# A Helical Face with Two Charged Handles: Antibody Variants against a DUF4440 Domain

The target is a DUF4440 domain-containing protein from Syntrophoarchaeum: MGLSARETLERHAKAAIEGDMDTVLKDLTPEIAENIGPVAEALAKIKPTSFEIMEEVKEGDRYIFKYRYIGSEGDLKLKTTWELQGDQWKVVAAEPL

The starting antibody Fv, heavy chain (H:) then light chain (L:), each numbered sequentially: VH: EVQLVQSGAEVKKPGESLRISCKGSGYSITTDFVEWVRQMPGKGLEWMGDIIPLLDVITYSPSFQGHVTISADKSISTAYLQWSSLKASDTAMYYCARKRYGREGFSIYWGQGTLVTVSS VL: DIVMTQTPLSLPVTPGEPASISCKSSQSLLSIWLGDPLLTWYLQKPGQSPQLLIYWASDRASGVPDRFSGSGSGTDFTLKISRVEAEDVGVYYCQNSNNLPYTFGQGTKLEIK

Co-folded model of the target and the binder:
């Protein structure tokens, strides 16, 4: 049984918190993955310990999440758009808040 | 090649305000992050803080927290360092540095420095 | 605050001979997000802005001669110059980029004897 979009986001964010960047990259389309550098550096800086979903919106077949990583050195807030591609949800758009 | 150009030298009095700038030339600095570094006369390098303009993430060294403000204007690829009230001990060279993570590896570019002189 | 300790602080060298500079961190600089020690080496030549030599402990920046090498992991790092040249004169700094605040070492002044 496949994960929901929300469950996939939660796994994605937990992987980022744990430093499992291989799992993080697998949830991204190639286009989005090319731009992960600034986000990876921000994660390294804030050293997140938790994650919070602030907003979930379904638009057609897409899910849009606003969420934040919470660390001892700061927050990182993101808006990501997810599409089901095959049997996996993928980030197809990403932007900071 | 990308170049960082800092604003010119400043001569100020204690209590005056000042904003100095660091402008990226070529590609926008708003996709990376910019550090500010102080070097007092005859002394070593001191990290003051940084900004990731794309993500609006700003961090200060505890030594400078509350004394300076770091900001950026993404529309003109410029980062700023600002004092609301200068002290004589702020006399120093101030550098900006741009860190970039790219396909061809990691790089850091330094501005030419801005000399700030604060004297009665 | 993380302390970065460089030794020696002054390093007179005869041209053509090797040089070695130590940088020790009070905390580990290994990043689980970037997978490398976030230790950077700079050279500041007289009257110039600092320039990048080595990033992530051991990676040589573009255009830096191969006589410069960096090594170390965790807390103990070394910059080596296999054969010092006159153009290598200046102050060498290490910087922690893993643990806030991103402190520099005190600097090592390399001079030609």

Every structure and binding effect described here is a computer prediction; none has been measured in a laboratory.

## 1. H:F106W

The first variant replaces phenylalanine with tryptophan at position 106, in the third heavy-chain loop (CDR-H3). The calculation disfavors it, and the baseline stays as it was. In the starting design, H:F106 makes only slight contact with E41 of the target (residues without a prefix are always the target's). The model cannot place H:W106 with confidence, so its contacts cannot be read. The larger indole may simply be hard to seat at this edge of the interface.

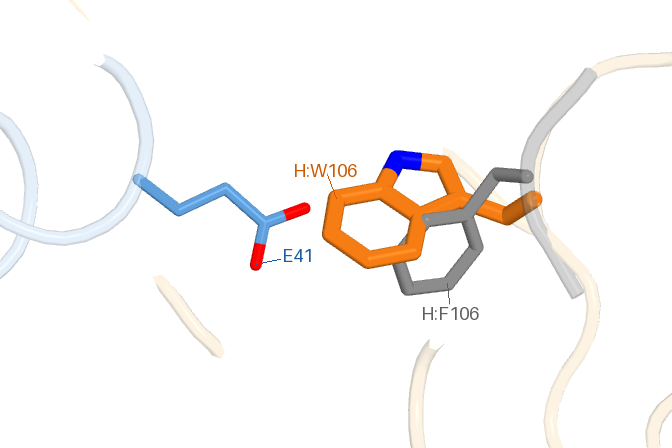
H:F106W beside target residue E41, with the old side chain in gray, the new one in orange and the target in blue. Only one of the repeated predictions is pictured each time, with dashes for its possible hydrogen bonds; some don't hold up in repeat predictions, and the text doesn't count them.

## 2. H:F106L with L:L30Y

Two edits come together here: leucine at H:106, and tyrosine in place of leucine at L:30 in CDR-L1. The predicted effect is strongly positive, and the pair becomes the new baseline. The contacts give little explanation. H:L106 has no steady contact with the target, L:30 has none before or after, and H:L54 in CDR-H2 even loses its packing against P96. Because the edits arrive as a pair, neither can be credited with the gain.

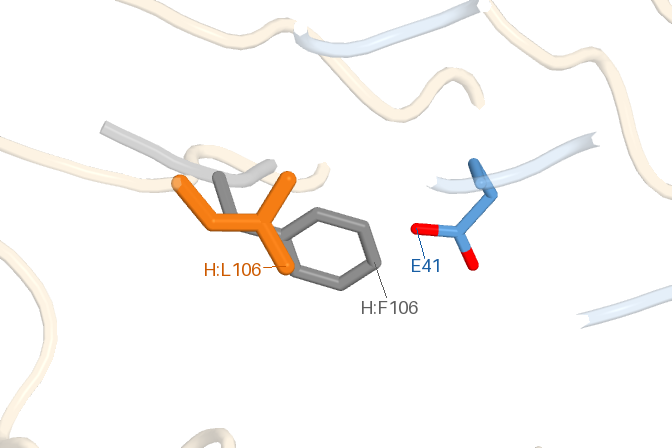
H:F106L near target residue E41.

## 3. H:R100H

This variant exchanges arginine for histidine at H:100 in CDR-H3. The predicted effect is close to nil, and the edit is not carried forward. Neither side chain holds a steady contact with the target. Elsewhere, the hydrogen bond from H:T59 to K45 disappears from the model, yet the ranking hardly moves. With no partner on the target, the identity of this residue seems to matter little.

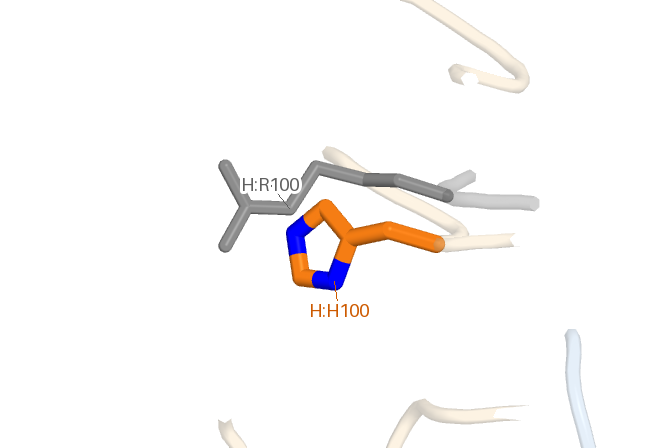
H:R100H, with no target residue close enough to be drawn.

## 4. H:F33Y with L:L34Y

Tyrosine enters at two positions, replacing H:F33 in CDR-H1 and L:L34 in CDR-L1. The calculation disfavors the pair heavily, and the baseline is kept. H:F33 packs against E41, whereas H:Y33 packs against K45. L:L34 sits on A40 and A44; L:Y34 gives up both alanines for a hydrogen bond to E41. H:I52 gains contacts with P38 and E41, while H:L55 loses L76. A plausible reason is that a compact, greasy leucine suits the small alanines better than a larger, partly polar ring, but the variant does not show which edit does the harm.

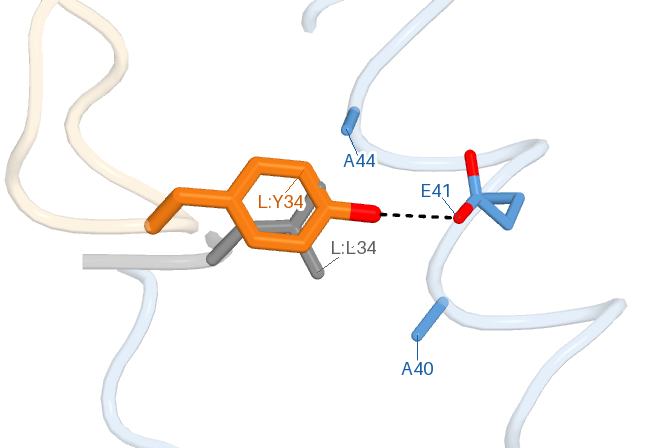
L:L34Y beside target residues A40, E41 and A44.

## 5. L:P37D

Here proline becomes aspartate at L:37, in CDR-L1. The predicted effect is positive, and the edit joins the baseline. Neither the proline nor the aspartate makes a steady contact with the target, and no other contact is seen to change. The improvement therefore has no visible cause at the interface, and it would be unsafe to read it as a new charge interaction.

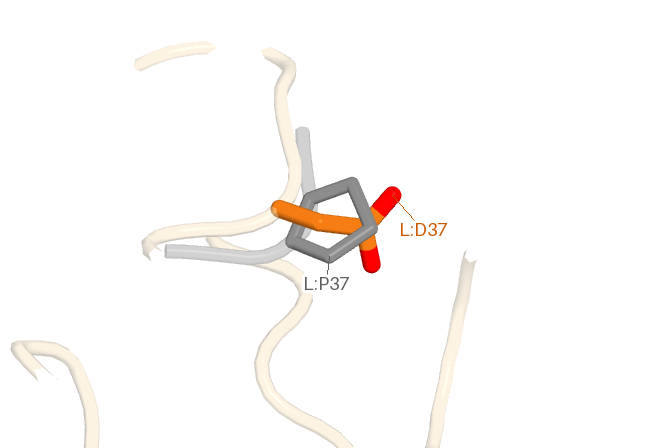
L:P37D, with no target residue close enough to be drawn.

## 6. H:Y101T

Tyrosine 101, in CDR-H3, is cut back to threonine. The calculation ranks the variant level with the baseline, which is left unchanged. H:Y101 packs against G37, P38 and E41 and also hydrogen-bonds to E41. H:T101 loses the glycine and proline but still packs against E41 and keeps a hydrogen bond to it. That surviving polar link to an acidic residue may offset the lost ring contacts.

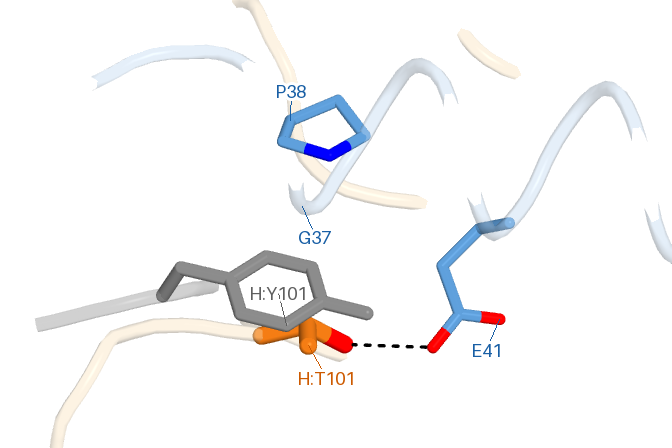
H:Y101T beside target residues G37, P38 and E41.

## 7. H:T31I with H:K99R

This variant joins isoleucine for threonine at H:31 in CDR-H1 to arginine for lysine at H:99 in CDR-H3. Taken together, the edits leave the prediction about where it was, and they are not adopted. H:T31 only grazes P38, and H:I31 has no steady contact. H:K99 forms a salt bridge with E41, and so does H:R99. Both side chains are positively charged, which fits the acidic partner and probably explains why this exchange disturbs so little.

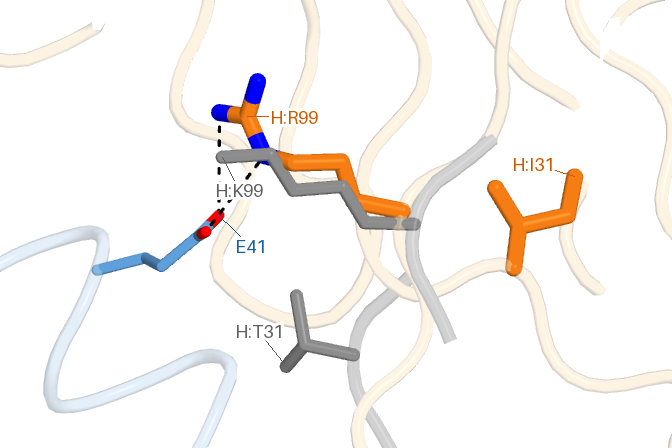
H:T31I and H:K99R, with target residue E41.

## 8. L:I32S

In CDR-L1, isoleucine 32 gives way to serine. The calculation disfavors this variant by a wide margin, so the baseline stands. L:I32 packs against G19, while L:S32 has no steady contact with the target. The loss spreads to the neighbors: L:W33 no longer packs against K47, nor L:L34 against A40. Serine is small and polar, and probably cannot replace the greasy surface that isoleucine provides.

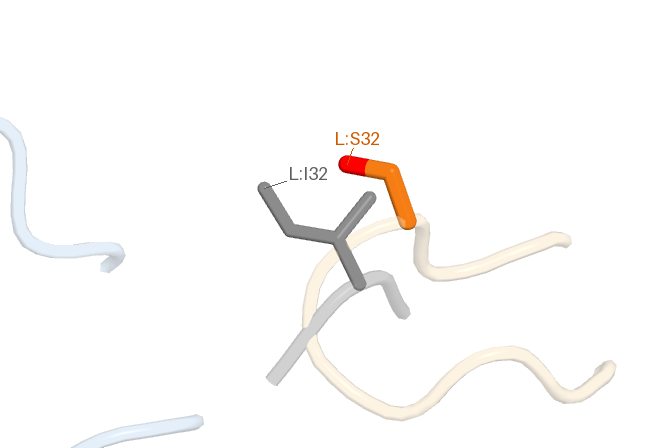
L:I32S, with no target residue close enough to be drawn.

## 9. H:L106F

This edit returns H:106 from leucine to the phenylalanine of the starting design. The predicted effect is negligible, and leucine stays in the baseline. H:L106 touches E41 only lightly, and H:F106 has no steady contact. The result also casts light on the second variant: if the two residues are nearly interchangeable here, H:F106L may not account for much of that gain. This is only a hint, since the baseline has since acquired L:P37D.

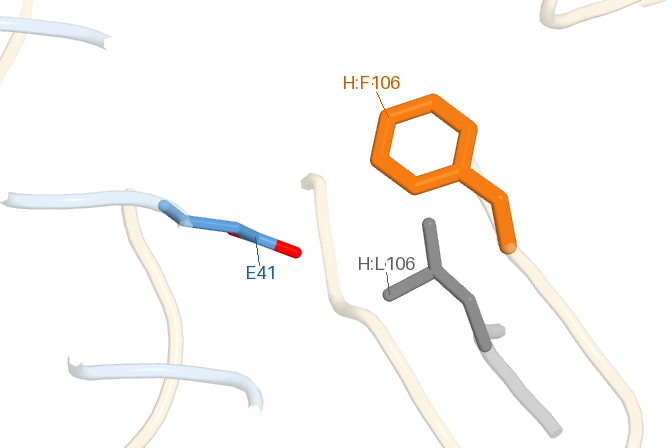
H:L106F near target residue E41.

## 10. L:L100Q

Leucine 100, in CDR-L3, becomes glutamine. The calculation disfavors the change, and leucine is retained. L:L100 packs against E73. L:Q100 still does, and adds two hydrogen bonds: one from its own backbone to E73, the other from its side chain to the backbone of E73. More contacts do not bring a better prediction. One likely reason is that the polar amide must give up water to sit here, a cost the new bonds may not repay.

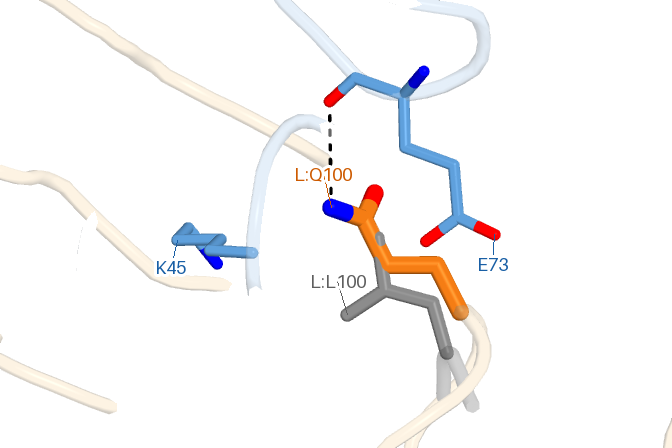
L:L100Q beside target residues K45 and E73.

## 11. H:L54I with L:S31L

One edit reshapes a greasy side chain, leucine to isoleucine at H:54 in CDR-H2; the other introduces one, leucine for serine at L:31 in CDR-L1. Together they are strongly disfavored by the calculation, and the baseline is unchanged. H:L54 packs against P96, and L:S31 lightly touches A44. Neither replacement can be placed confidently, so the model does not show what takes over from those contacts. The blame cannot be divided between the two.

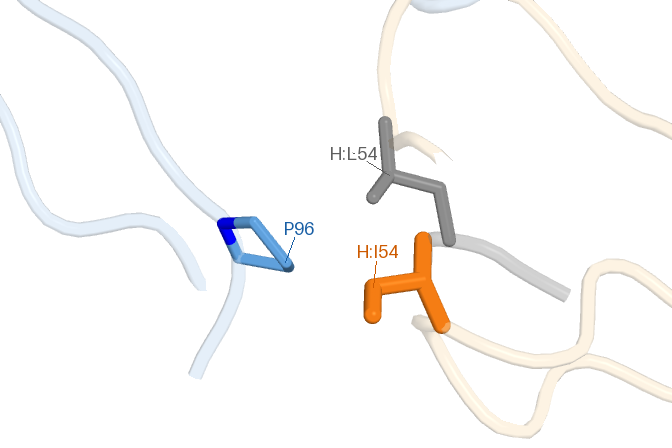
H:L54I beside target residue P96.

## 12. L:W33H

Tryptophan 33, in CDR-L1, is replaced by histidine. The predicted effect is strongly negative, and tryptophan remains. L:W33 hydrogen-bonds to the backbone of A16 and packs against L43, A44, K47 and P48. L:H33 keeps much of this, bonding to the backbone of A16 and I17 and packing against L43, A44 and P48, but it loses K47. L:Y102 meanwhile gains packing against K45. Histidine's ring is smaller and more polar, so it probably fills this largely greasy site less well.

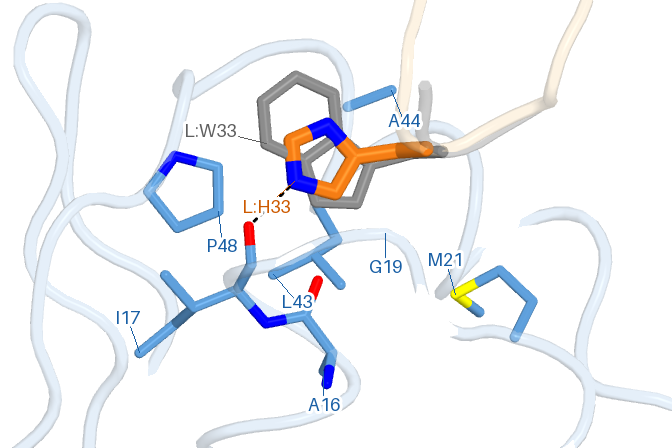
L:W33H among target residues A16, I17, G19, M21, L43, A44 and P48.

## 13. H:F33I

Position H:33 in CDR-H1 is varied again, this time from phenylalanine to isoleucine. The calculation favors the edit, and it enters the baseline. H:F33 has only a light contact with K45, whereas H:I33 packs against E41. Several neighbors gain contacts too: H:L54 with N35, and both H:T59 and L:L100 with K45. The smaller, non-aromatic side chain may let these surrounding residues settle closer to the target.

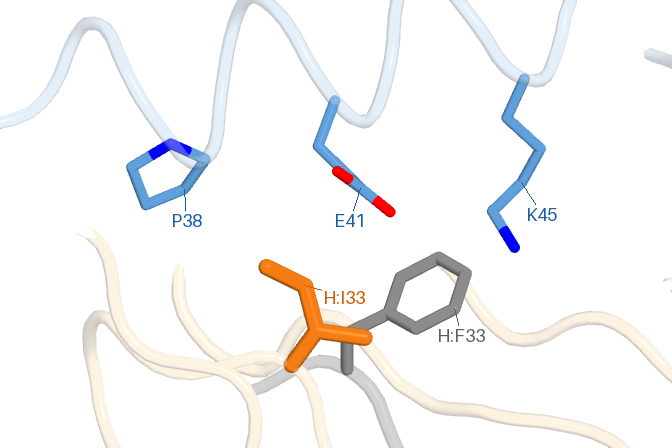
H:F33I beside target residues P38, E41 and K45.

## 14. H:T31W

Tryptophan replaces threonine at H:31, in CDR-H1. The predicted effect is negative, and the baseline keeps its threonine. H:T31 brushes N35 and P38, while H:W31 packs firmly against N35. The added contact does not help, perhaps because a large, mostly greasy ring is a poor match for a polar asparagine.

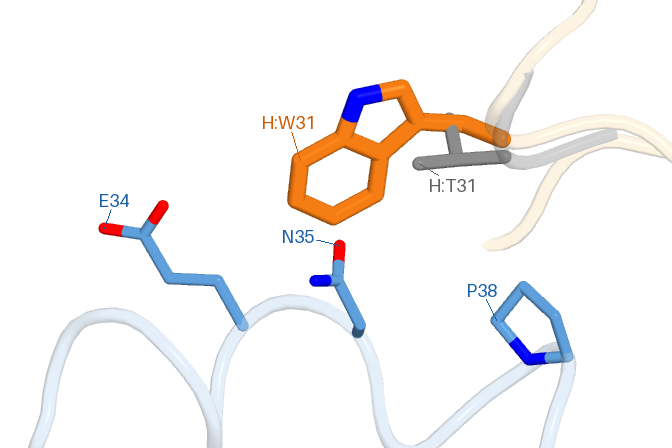
H:T31W beside target residues E34, N35 and P38.

## 15. H:I33L with H:L55Y

The last variant puts leucine at H:33 and tyrosine at H:55 in CDR-H2. The calculation disfavors the pair, and neither edit is kept. H:I33 packs against E41, but H:L33 only skims it. H:L55 packs against V39 and L76; H:Y55 reaches further, to P38, V39, L76, L78 and P96. H:L54 regains P96 but loses N35 and P38, and H:T59 no longer packs against K45. The wider reach of the tyrosine may come at its neighbors' expense, though the two edits cannot be separated.

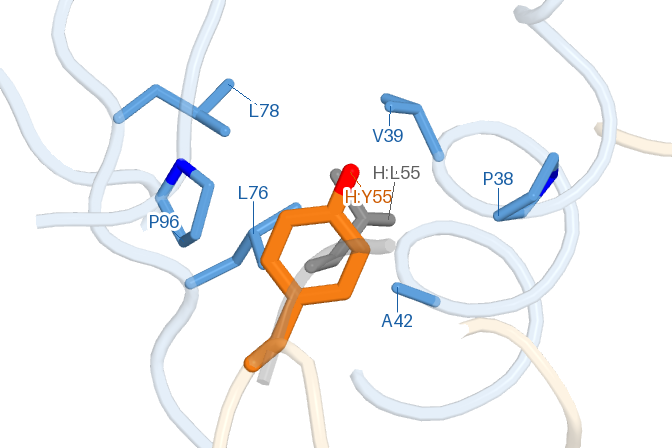
H:L55Y beside target residues P38, V39, A42, L76, L78 and P96.

## The final design

The best design is the baseline set by H:F33I, which also carries H:F106L, L:L30Y and L:P37D. It is predicted to be far better than the start.

The final antibody Fv, heavy chain then light chain: VH: EVQLVQSGAEVKKPGESLRISCKGSGYSITTDIVEWVRQMPGKGLEWMGDIIPLLDVITYSPSFQGHVTISADKSISTAYLQWSSLKASDTAMYYCARKRYGREGLSIYWGQGTLVTVSS VL: DIVMTQTPLSLPVTPGEPASISCKSSQSLYSIWLGDDLLTWYLQKPGQSPQLLIYWASDRASGVPDRFSGSGSGTDFTLKISRVEAEDVGVYYCQNSNNLPYTFGQGTKLEIK

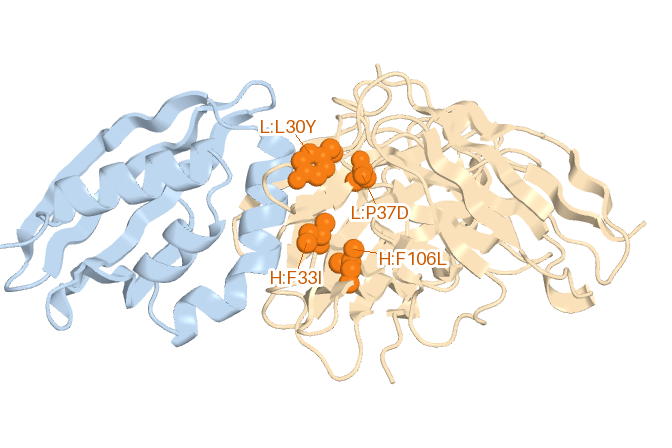
The whole final complex, with the target in pale blue, the binder in pale orange and the side chains that differ from the start as orange spheres.

## What this target wants from a binder

The predictions favor a greasy light-chain core. L:33 wants tryptophan's broad ring over L43, A44, K47 and P48, and L:32 wants an aliphatic side chain near G19. Leucine looks right at L:34, over A40 and A44, though its only test was a paired one. Leucine is also preferred to glutamine at L:100, even though glutamine forms more hydrogen bonds.

On the heavy chain, isoleucine is the best residue tried at H:33; tyrosine and leucine fared worse there, but only in company. Keeping leucine at H:54 and H:55 is sensible, with the same reservation.

Charge matters around K45 and E41. H:D50 pairs with K45 but was never varied. H:99 should stay positive to face E41, and H:101 needs a side chain that can hydrogen-bond to it, whether tyrosine or threonine.

What to avoid is polarity in the greasy light-chain contacts and tryptophan at H:31 or H:106. Contact counting alone is a poor guide: some variants gain contacts and rank worse, while L:P37D improves the prediction without touching the target.